An arginine in a loop, with a second arginine right beside it, marks this site on the putative pre-16S rRNA nuclease from the Parcubacteria group. The binder is a 65-residue minibinder with three helices. All structures and binding effects described here are computed, and would have to be confirmed by experiment.

Target sequence, possibly one domain of the protein: MEKMRYLGIDYGLRRIGVAVSDKEGRIAFPHSTIRREGDEDALQEIAALAKRENAEALVMGVPLAFSGDETEVSVAARAFGARLKGVADMPIFFENEVLTTRMARASGADTEHKDQSAAAIILQSYLDRTNQEERIKNQE

Starting binder: HYNMEEFLELSEKIFKAFMKSGKPPTIENVVDFVEKYLKENGIEVDFELEEFLAQRVVELVEEAQ

Structure prediction before any mutation:
């Protein structure tokens, strides 16, 4: 894993949450929330934010159904992400998130994450998983 | 603060109300309906929980198709 700064994106139907990592891609921090009134404005705002924060990659959450299946919302999130990759001109990675996990975090039932934004949780989950995969690979 | 049982119960209530409304089952109609339902019933939730409610109702509507 190359050290780099990531931008985390929590796709919402009315709002988009943004998180940013440290410059080595280890720790995610909440950053801002963008009102999603028109997709083009949101795409341009995220792309500008990525440049200002010196991000080199994007991680975007894909909301899944309770069952774990993709829904119309999942399809919309992936379509938005594909457009964002083009506008921001950088790689994008998707982090699937089952609705039950997101709801538990938002409800405050998960005291470990109760002060984090959903975007920061999504980004941190990606960073943790990537680090764990490299650790397992190196042990072999 | 809503626990998982309260979330599921509320999402089912909204879903049933949406289906009775006769509105076309589009994402935008569901999102607008959830927002209106919460406001009209005096239910205050933060924006993240509202997003999750809307997503769950979309899922239920899609399953009913």
């Amino acid at each position: 894993m190359e050290k780099m700064r990531y931008l985390g994106i929590d796709y919402g139907l009315r709002r988009i949450g943004v998180a940013v990592s440290d410059k080595e891609g280890r720790i995610a921090f909440p950053h801002s929330t963008i009102r999603r009134e028109g997709d083009e404005d949101a795409l341009q705002e995220i792309a500008a934010l990525a440049k200002r924060e010196n991000a080199e990659a994007l991680v975007m959450g894909v909301p899944l159904a309770f069952s774990g299946d993709e829904t119309e919302v999942s399809v919309a999130a992936r379509a938005f992400g594909a457009r964002l990759k083009g506008v921001a001109d950088m790689p994008i990675f998707f982090e699937n998130e089952v609705l039950t996990t997101r709801m538990a975090r938002a409800s405050g039932a998960d005291t470990e994450h109760k002060d984090q934004s959903a975007a920061a949780i999504i980004l941190q989950s990606y960073l943790d998983r990537t680090n764990q995969e490299e650790r397992i690979k190196n042990q072999e | 603060h809503y626990n998982m049982e309260e979330f599921l119960e509320l999402s089912e209530k909204i879903f049933k109300a949406f289906m009775k409304s006769g509105k076309p089952p589009t994402i935008e109609n569901v999102v607008d309906f959830v927002e209106k339902y919460l406001k009209e019933n005096g239910i205050e939730v933060d924006f993240e929980l509202e997003e999750f409610l809307a997503q769950r109702v979309v899922e239920l509507v899609e399953e009913a198709q």

The arginines are target R14 and R15. Binder helix 2 meets R14 with D32 and E35, while helix 1 rests against a nonpolar patch around target F66 and M103. Helix 3 spans the site, from target R15 past L99 and R102 to E72 and V73.

## Design 1: the middle of helix 3

When introduced into the starting binder, F52N/A54F/R56F greatly improves predicted binding. Binder F52 lies against target L99, R102, M103 and A106; the smaller N52 gives up A106 and forms a hydrogen bond to R102. Binder A54 only grazes target L13, whereas F54 packs against both L13 and R14. At position 56, phenylalanine takes over the contacts with target F66 and L99, which probably suit a neutral ring better than a charge.

Elsewhere, binder E50 gains a salt bridge to target R15, and binder E59 loses its hydrogen bond to the target F66 backbone. No single edit can take the credit, and all three are carried forward.

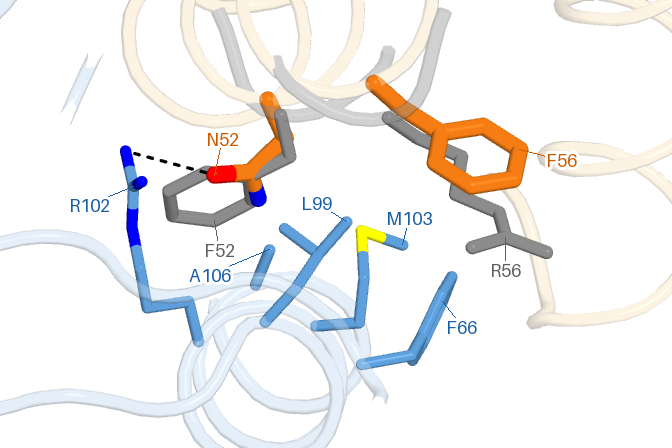
F52N and R56F near target F66, L99, R102 and M103, with old side chains in gray, new ones in orange and target residues in blue. In every panel, a dashed line is a polar contact in that particular model; a bond that most other predictions lack is treated as absent in the text.

## Design 2: positions 7, 50 and 56

Compared with the best design so far, the binder carrying F7L/E50A/F56H shows a large loss of predicted affinity. In helix 1, L7 keeps target M103 but trades L99 for S107. Binder A50 cannot form the salt bridge to target R15. Binder H56 still touches target F66 and L99, though with a more polar ring. Lost charge pairing and poorer nonpolar contact may both contribute, and the edits are dropped.

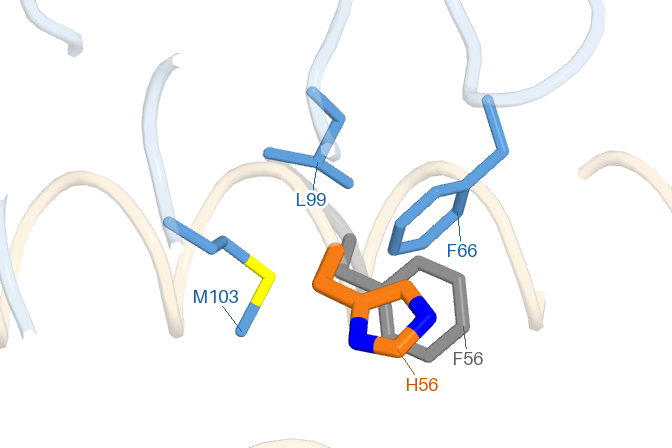
F56H beside target F66, L99 and M103.

## Design 3: the later turns of helix 3

Judged against the best design so far, Q55K/V58K/E62M confers much weaker predicted binding. Before the edits, binder Q55 touches target P63 and V73 and hydrogen-bonds to R102 and the L64 backbone. Binder V58 rests on target V73, and E62 bonds to the backbone of target E72. The variant cannot be placed reliably, so its contacts are unknown. Lysines near an arginine and a nonpolar surface are plausible liabilities, and the set is discarded.

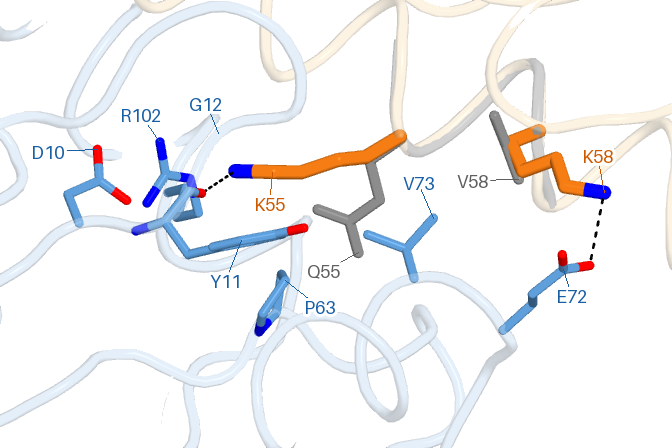
Q55K and V58K with target P63, E72, V73 and R102.

## Design 4: position 55

For Q55Y, predicted binding is lower. The tyrosine contacts target L13, P63, V73 and R102 and hydrogen-bonds to the Y11 backbone, but the glutamine's bonds to target L64 and R102 disappear. The ring may be too bulky to sit comfortably here, despite its wider reach. Binder Q55 stays.

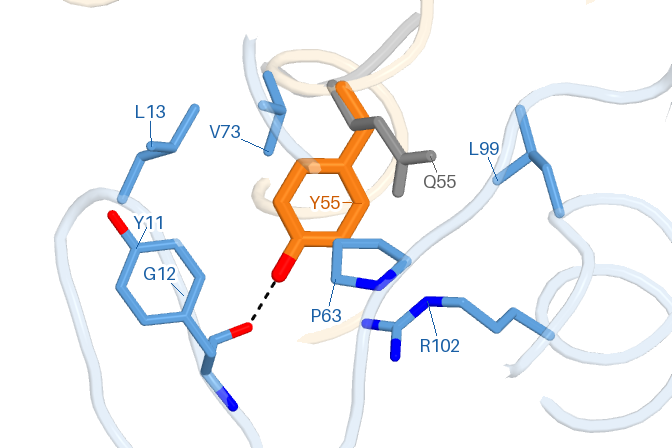
Q55Y among target Y11, L13, P63, V73 and R102.

## Design 5: facing the arginine pair

Introducing E35N/F47M/F54W is predicted to impair binding severely. In the parent, binder E35 forms a salt bridge with target R14, F47 lies against target R15, and F54 covers target L13 and R14. No dependable arrangement emerges for the variant. Asparagine removes a charge partner for R14 and tryptophan may crowd the loop, but these effects cannot be separated. None of the edits is kept.

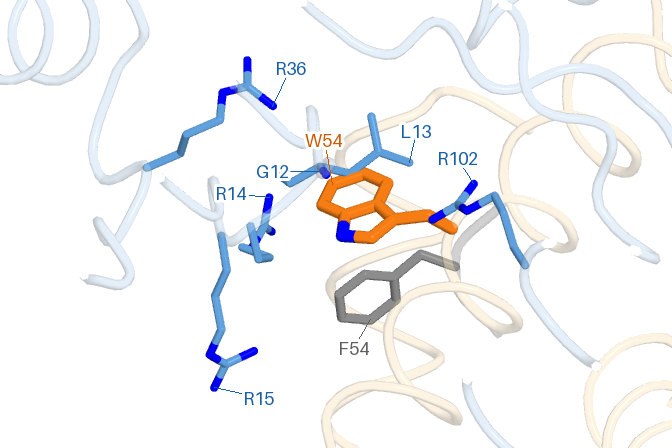
F54W near target L13, R14 and R15, with the variant laid onto the earlier design's pose.

## Design 6: a hydroxyl at position 47

Compared with the best design so far, the binder carrying F47Y shows essentially no change in predicted affinity. Either ring lies against target R15, and Y47 adds a hydrogen bond to it through its own backbone. The extra hydroxyl appears to offer little, so F47 remains.

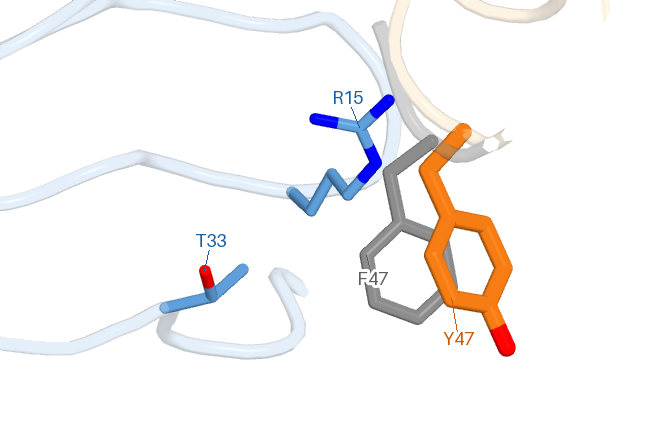
F47Y beside target R15 and T33.

## Design 7: position 59

Judged against the best design so far, E59A greatly diminishes modelled binding. On helix 3, the glutamate packs against target A65, whereas alanine only brushes F66 and L99. Helix 1 also loses contacts: binder M4 and L8 leave target F66, and binder F7 leaves target L99. The longer side chain may help seat the binder against this loop, with consequences beyond its own neighbours. E59 is retained.

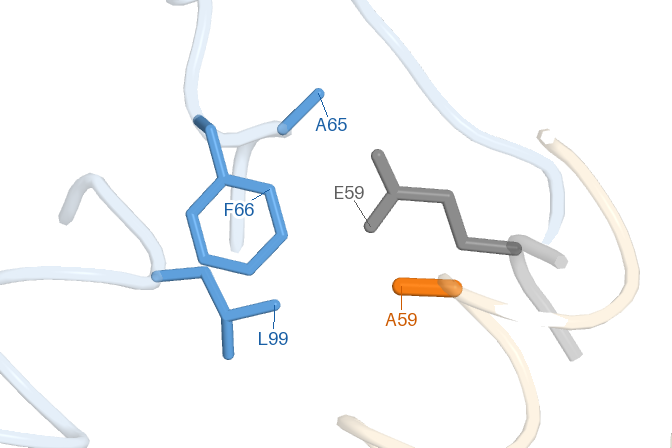
E59A near target A65, F66 and L99.

## Design 8: position 35

For E35Y, computed binding is far lower. The edit removes the helix 2 carboxylate that pairs with target R14, and the binder's position becomes uncertain. As a lone edit, it suggests that a bulky neutral ring cannot stand in for that acid, though it does not separate charge from size. E35 stays.

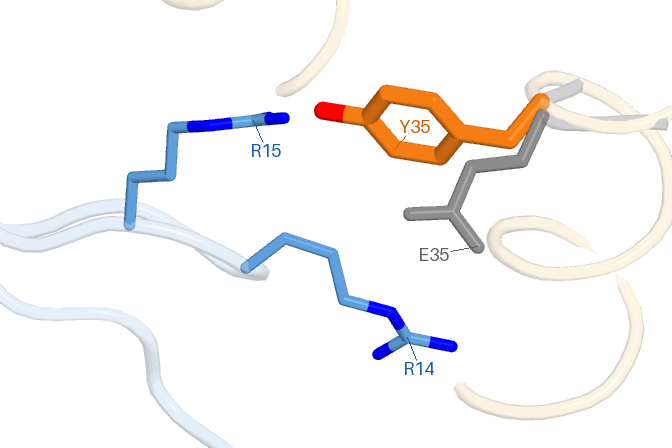
E35Y beside target R14 and R15, with the variant laid onto the earlier design's pose.

## Design 9: an acid at position 47

When introduced into this binder, F47D improves predicted binding. Near the start of helix 3, phenylalanine simply rests against target R15. Aspartate preserves that contact and adds salt bridges to target R15 and R35, so this basic corner appears to prefer a complementary charge to a ring. Binder F7 also picks up target F66, and binder E48 reaches target A106. F47D is carried forward.

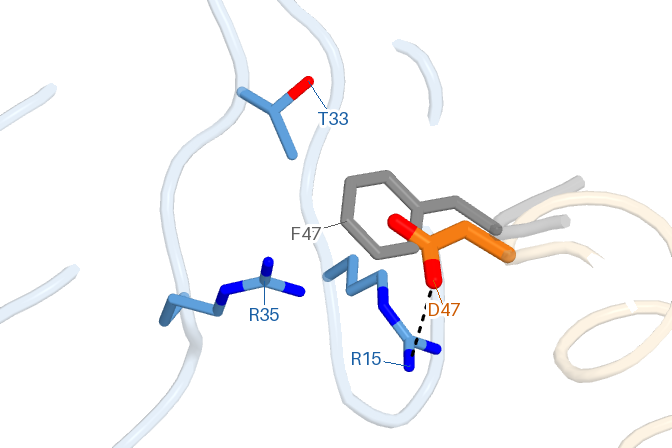
F47D with target R15, T33 and R35.

## Design 10: side-chain length at position 47

Compared with the best design so far, the binder carrying D47E has about the same predicted affinity. The longer acid keeps the packing and salt bridge with target R15 but loses the bridge to R35. Pairing with R15 therefore seems to matter more than reaching R35. Binder D47 stays.

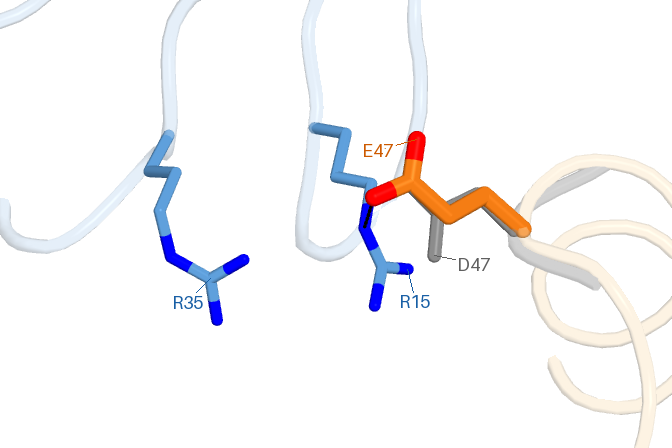
D47E beside target R15 and R35.

## Design 11: positions 52, 55 and 62

Judged against the best design so far, N52Q/Q55E/E62R confers much poorer predicted binding. Binder Q52 still hydrogen-bonds to target R102 but leaves L99 and M103. Binder E55 forms a salt bridge with target R102 and touches P63 and V73, losing the bond to the L64 backbone. Binder R62 touches target E72 but gives up the backbone bond there and the contact with T71.

Helix 1 also loses contacts with target F66 and L99. Seemingly better charge matching may not repay the lost packing and backbone bonds, and the edits are dropped.

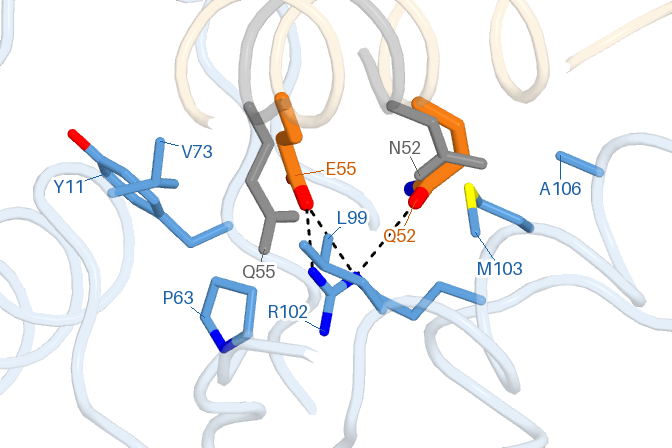
Q55E and N52Q among target P63, V73, L99, R102 and M103.

## Design 12: tyrosines along helix 3

For E50Y/F56Y/V58Y, expected binding is much lower. Binder Y50 has no lasting contact in place of the salt bridge to target R15, and binder E51 loses its bridge to R15 too. Binder Y56 keeps target F66 and L99. Binder Y58 retains target V73 and hydrogen-bonds to E72, while binder E62 loses its hold on that residue. Weaker pairing with R15 is one likely cost, and the set is not kept.

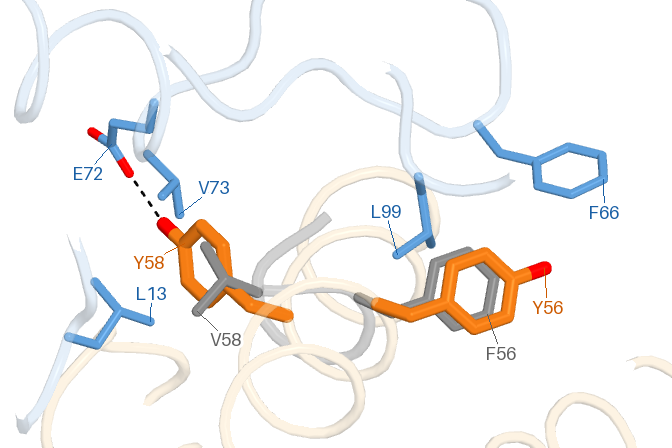
V58Y and F56Y near target F66, E72, V73 and L99.

## Design 13: positions 3, 28 and 47

Introducing N3Y/E28V/D47R sharply impairs predicted binding. Binder N3, in a loop, and E28, in helix 2, only skim target S107 and R14 respectively, whereas binder D47 pairs with target R15 and R35. The variant has no trustworthy placement. Repulsion between the new arginine and that basic corner is a reasonable inference, though the edit is not isolated. All three are discarded.

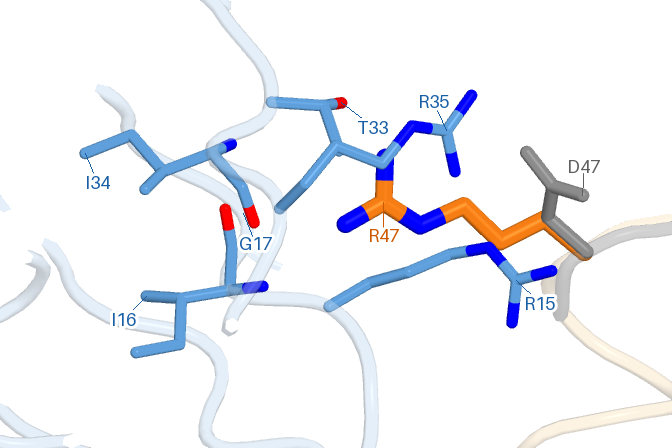
D47R near target R15, T33 and R35, with the variant laid onto the earlier design's pose.

## Design 14: positions 35, 50 and 62

Compared with the best design so far, the binder carrying E35D/E50K/E62Q shows a steep drop in predicted affinity. Binder D35 preserves the salt bridge to target R14 without the packing, and Q62 keeps the bond to the target E72 backbone but leaves T71. Binder K50 makes no stable contact, and both it and E51 now lack bridges to target R15. The charge reversal is the likeliest cause, although the other edits may contribute. None is kept.

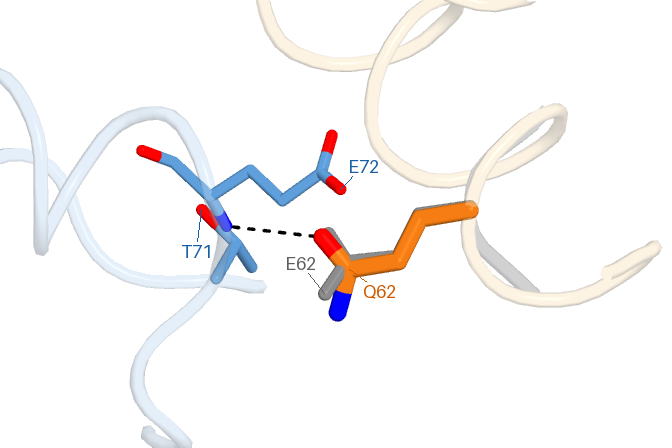
E62Q beside target T71 and E72.

## Design 15: positions 52, 54 and 56

Judged against the best design so far, N52F/F54R/F56R confers far weaker modelled binding. Two positions revert to their starting residues, removing the amide that bonds to target R102 and the ring against target F66 and L99. Binder R54 puts a positive charge where phenylalanine covers target L13 and R14. These changes look chemically unfavorable, but the complex is too uncertain to supply new contacts. The edits are dropped.

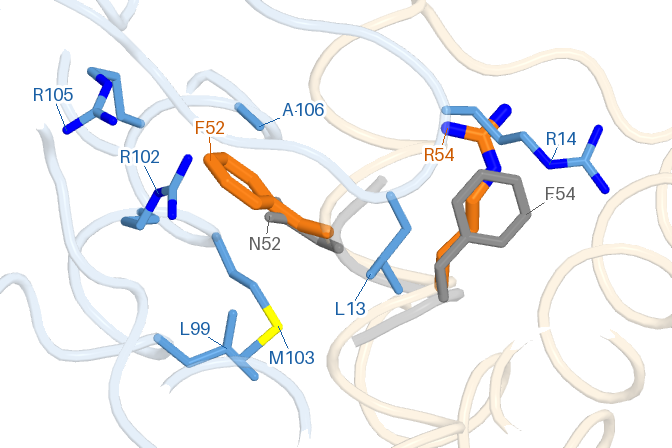
N52F and F54R with target L13, R14, L99, R102 and M103.

## Design 16: positions 49, 55 and 58

For L49I/Q55I/V58M, predicted binding is higher. Binder I49 leaves target M103 and only grazes A106. Binder I55 exchanges hydrogen bonds to target L64 and R102 for packing against P63, and M58 keeps the contact with target V73. Binder I27 now also reaches V73, and E59 regains its bond to the target F66 backbone.

Nonpolar side chains may suit the surface around target P63 and V73, though the contacts do not identify which edit helps. All three are carried forward.

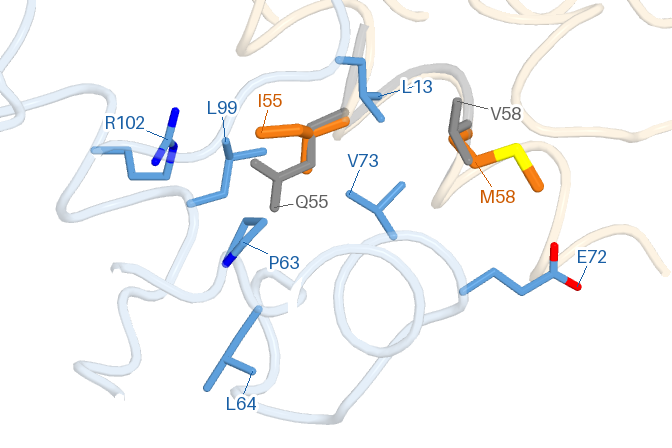
Q55I and V58M among target P63, L64, V73 and R102.

## Design 17: position 51

When introduced into this binder, E51D impairs predicted binding. From helix 3, the glutamate touches target G12 and R14, hydrogen-bonds to the backbone of L13, R14 and R15, and forms a salt bridge with R15. Aspartate keeps only the salt bridge. With the charge unchanged, the likely problem is that the shorter side chain cannot reach the backbone. Binder E51 stays.

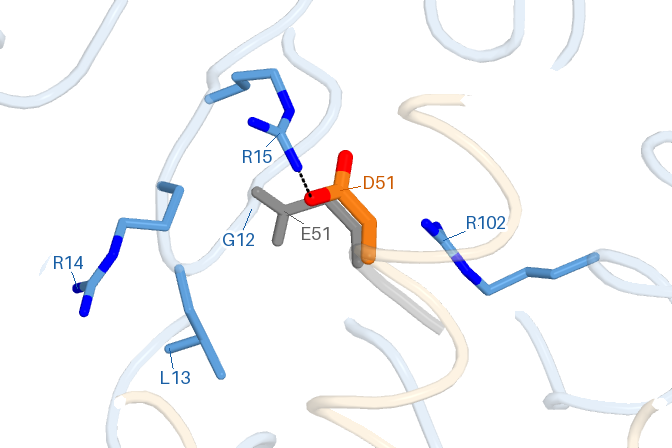
E51D beside target G12, L13, R14 and R15.

## Design 18: position 54

Compared with the best design so far, the binder carrying F54P shows a large loss of computed affinity. The ring against target L13 and R14 is gone, and no reliable binding geometry is found. Proline lacks the backbone amide hydrogen that a helix uses, so it may also distort the middle of helix 3. F54 is retained.

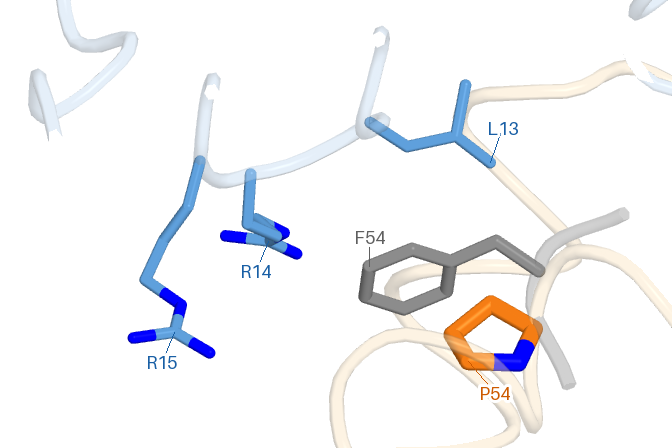
F54P near target L13, R14 and R15.

## Design 19: positions 50, 52 and 54

Judged against the best design so far, E50R/N52D/F54W greatly diminishes predicted binding. Binder R50 replaces a partner of target R15 with a like charge. Binder D52 introduces a charge where asparagine bonds to target R102 beside nonpolar L99 and M103, and W54 enlarges the ring facing target L13 and R14. The variant cannot be positioned with confidence, so the cause stays unresolved, and the edits are discarded.

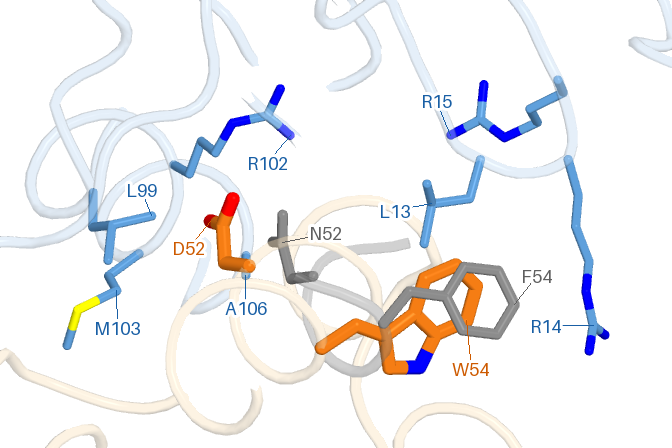
N52D and F54W with target L13, R14, L99, R102 and M103.

## What the predictions favor

The best design overall is design 16, which carries F47D/L49I/F52N/A54F/Q55I/R56F/V58M. Its predicted binding is far better than that of the starting binder, and its interface is modelled with confidence.

Final binder: HYNMEEFLELSEKIFKAFMKSGKPPTIENVVDFVEKYLKENGIEVDDEIEENLFIFVMELVEEAQ

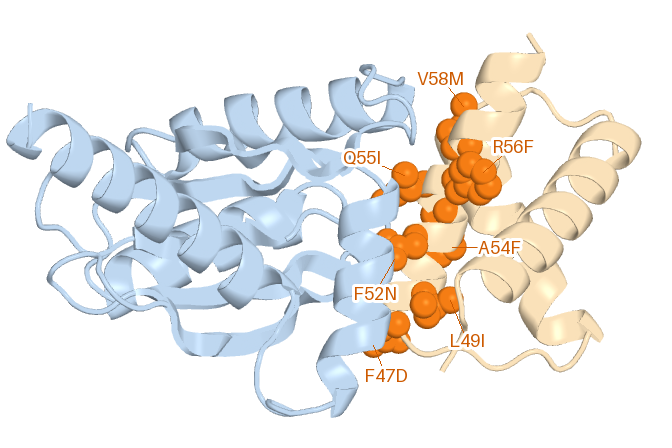
The final complex, with the target in pale blue, the binder in pale orange and side chains that differ from the start as orange spheres.

The predictions favor acids around the arginine pair: binder D32 and E35 for target R14, and binder D47, E50 and E51 for target R15. Either acid serves at position 47, but position 51 does better with glutamate, which reaches the target backbone.

Elsewhere they favor mostly nonpolar contact. Binder F54 covers target L13 and R14, while binder F56, M4, F7 and L8 share the patch formed by target F66, L99 and M103. Binder I55 and M58 meet target P63 and V73. Polar anchors complete the interface, with binder N52 bonding to target R102, and binder E59 and E62 to the backbones of target F66 and E72. The choices at 52, 54, 55, 56 and 58 arrive in groups, so their individual benefits are less certain.

The predictions argue against shortening E51 or E59, against tyrosine at 35 or 55, and against proline at 54. On the evidence of combined edits, they also disfavor removing the acid at 50 or placing positive charges opposite target R14 and R15.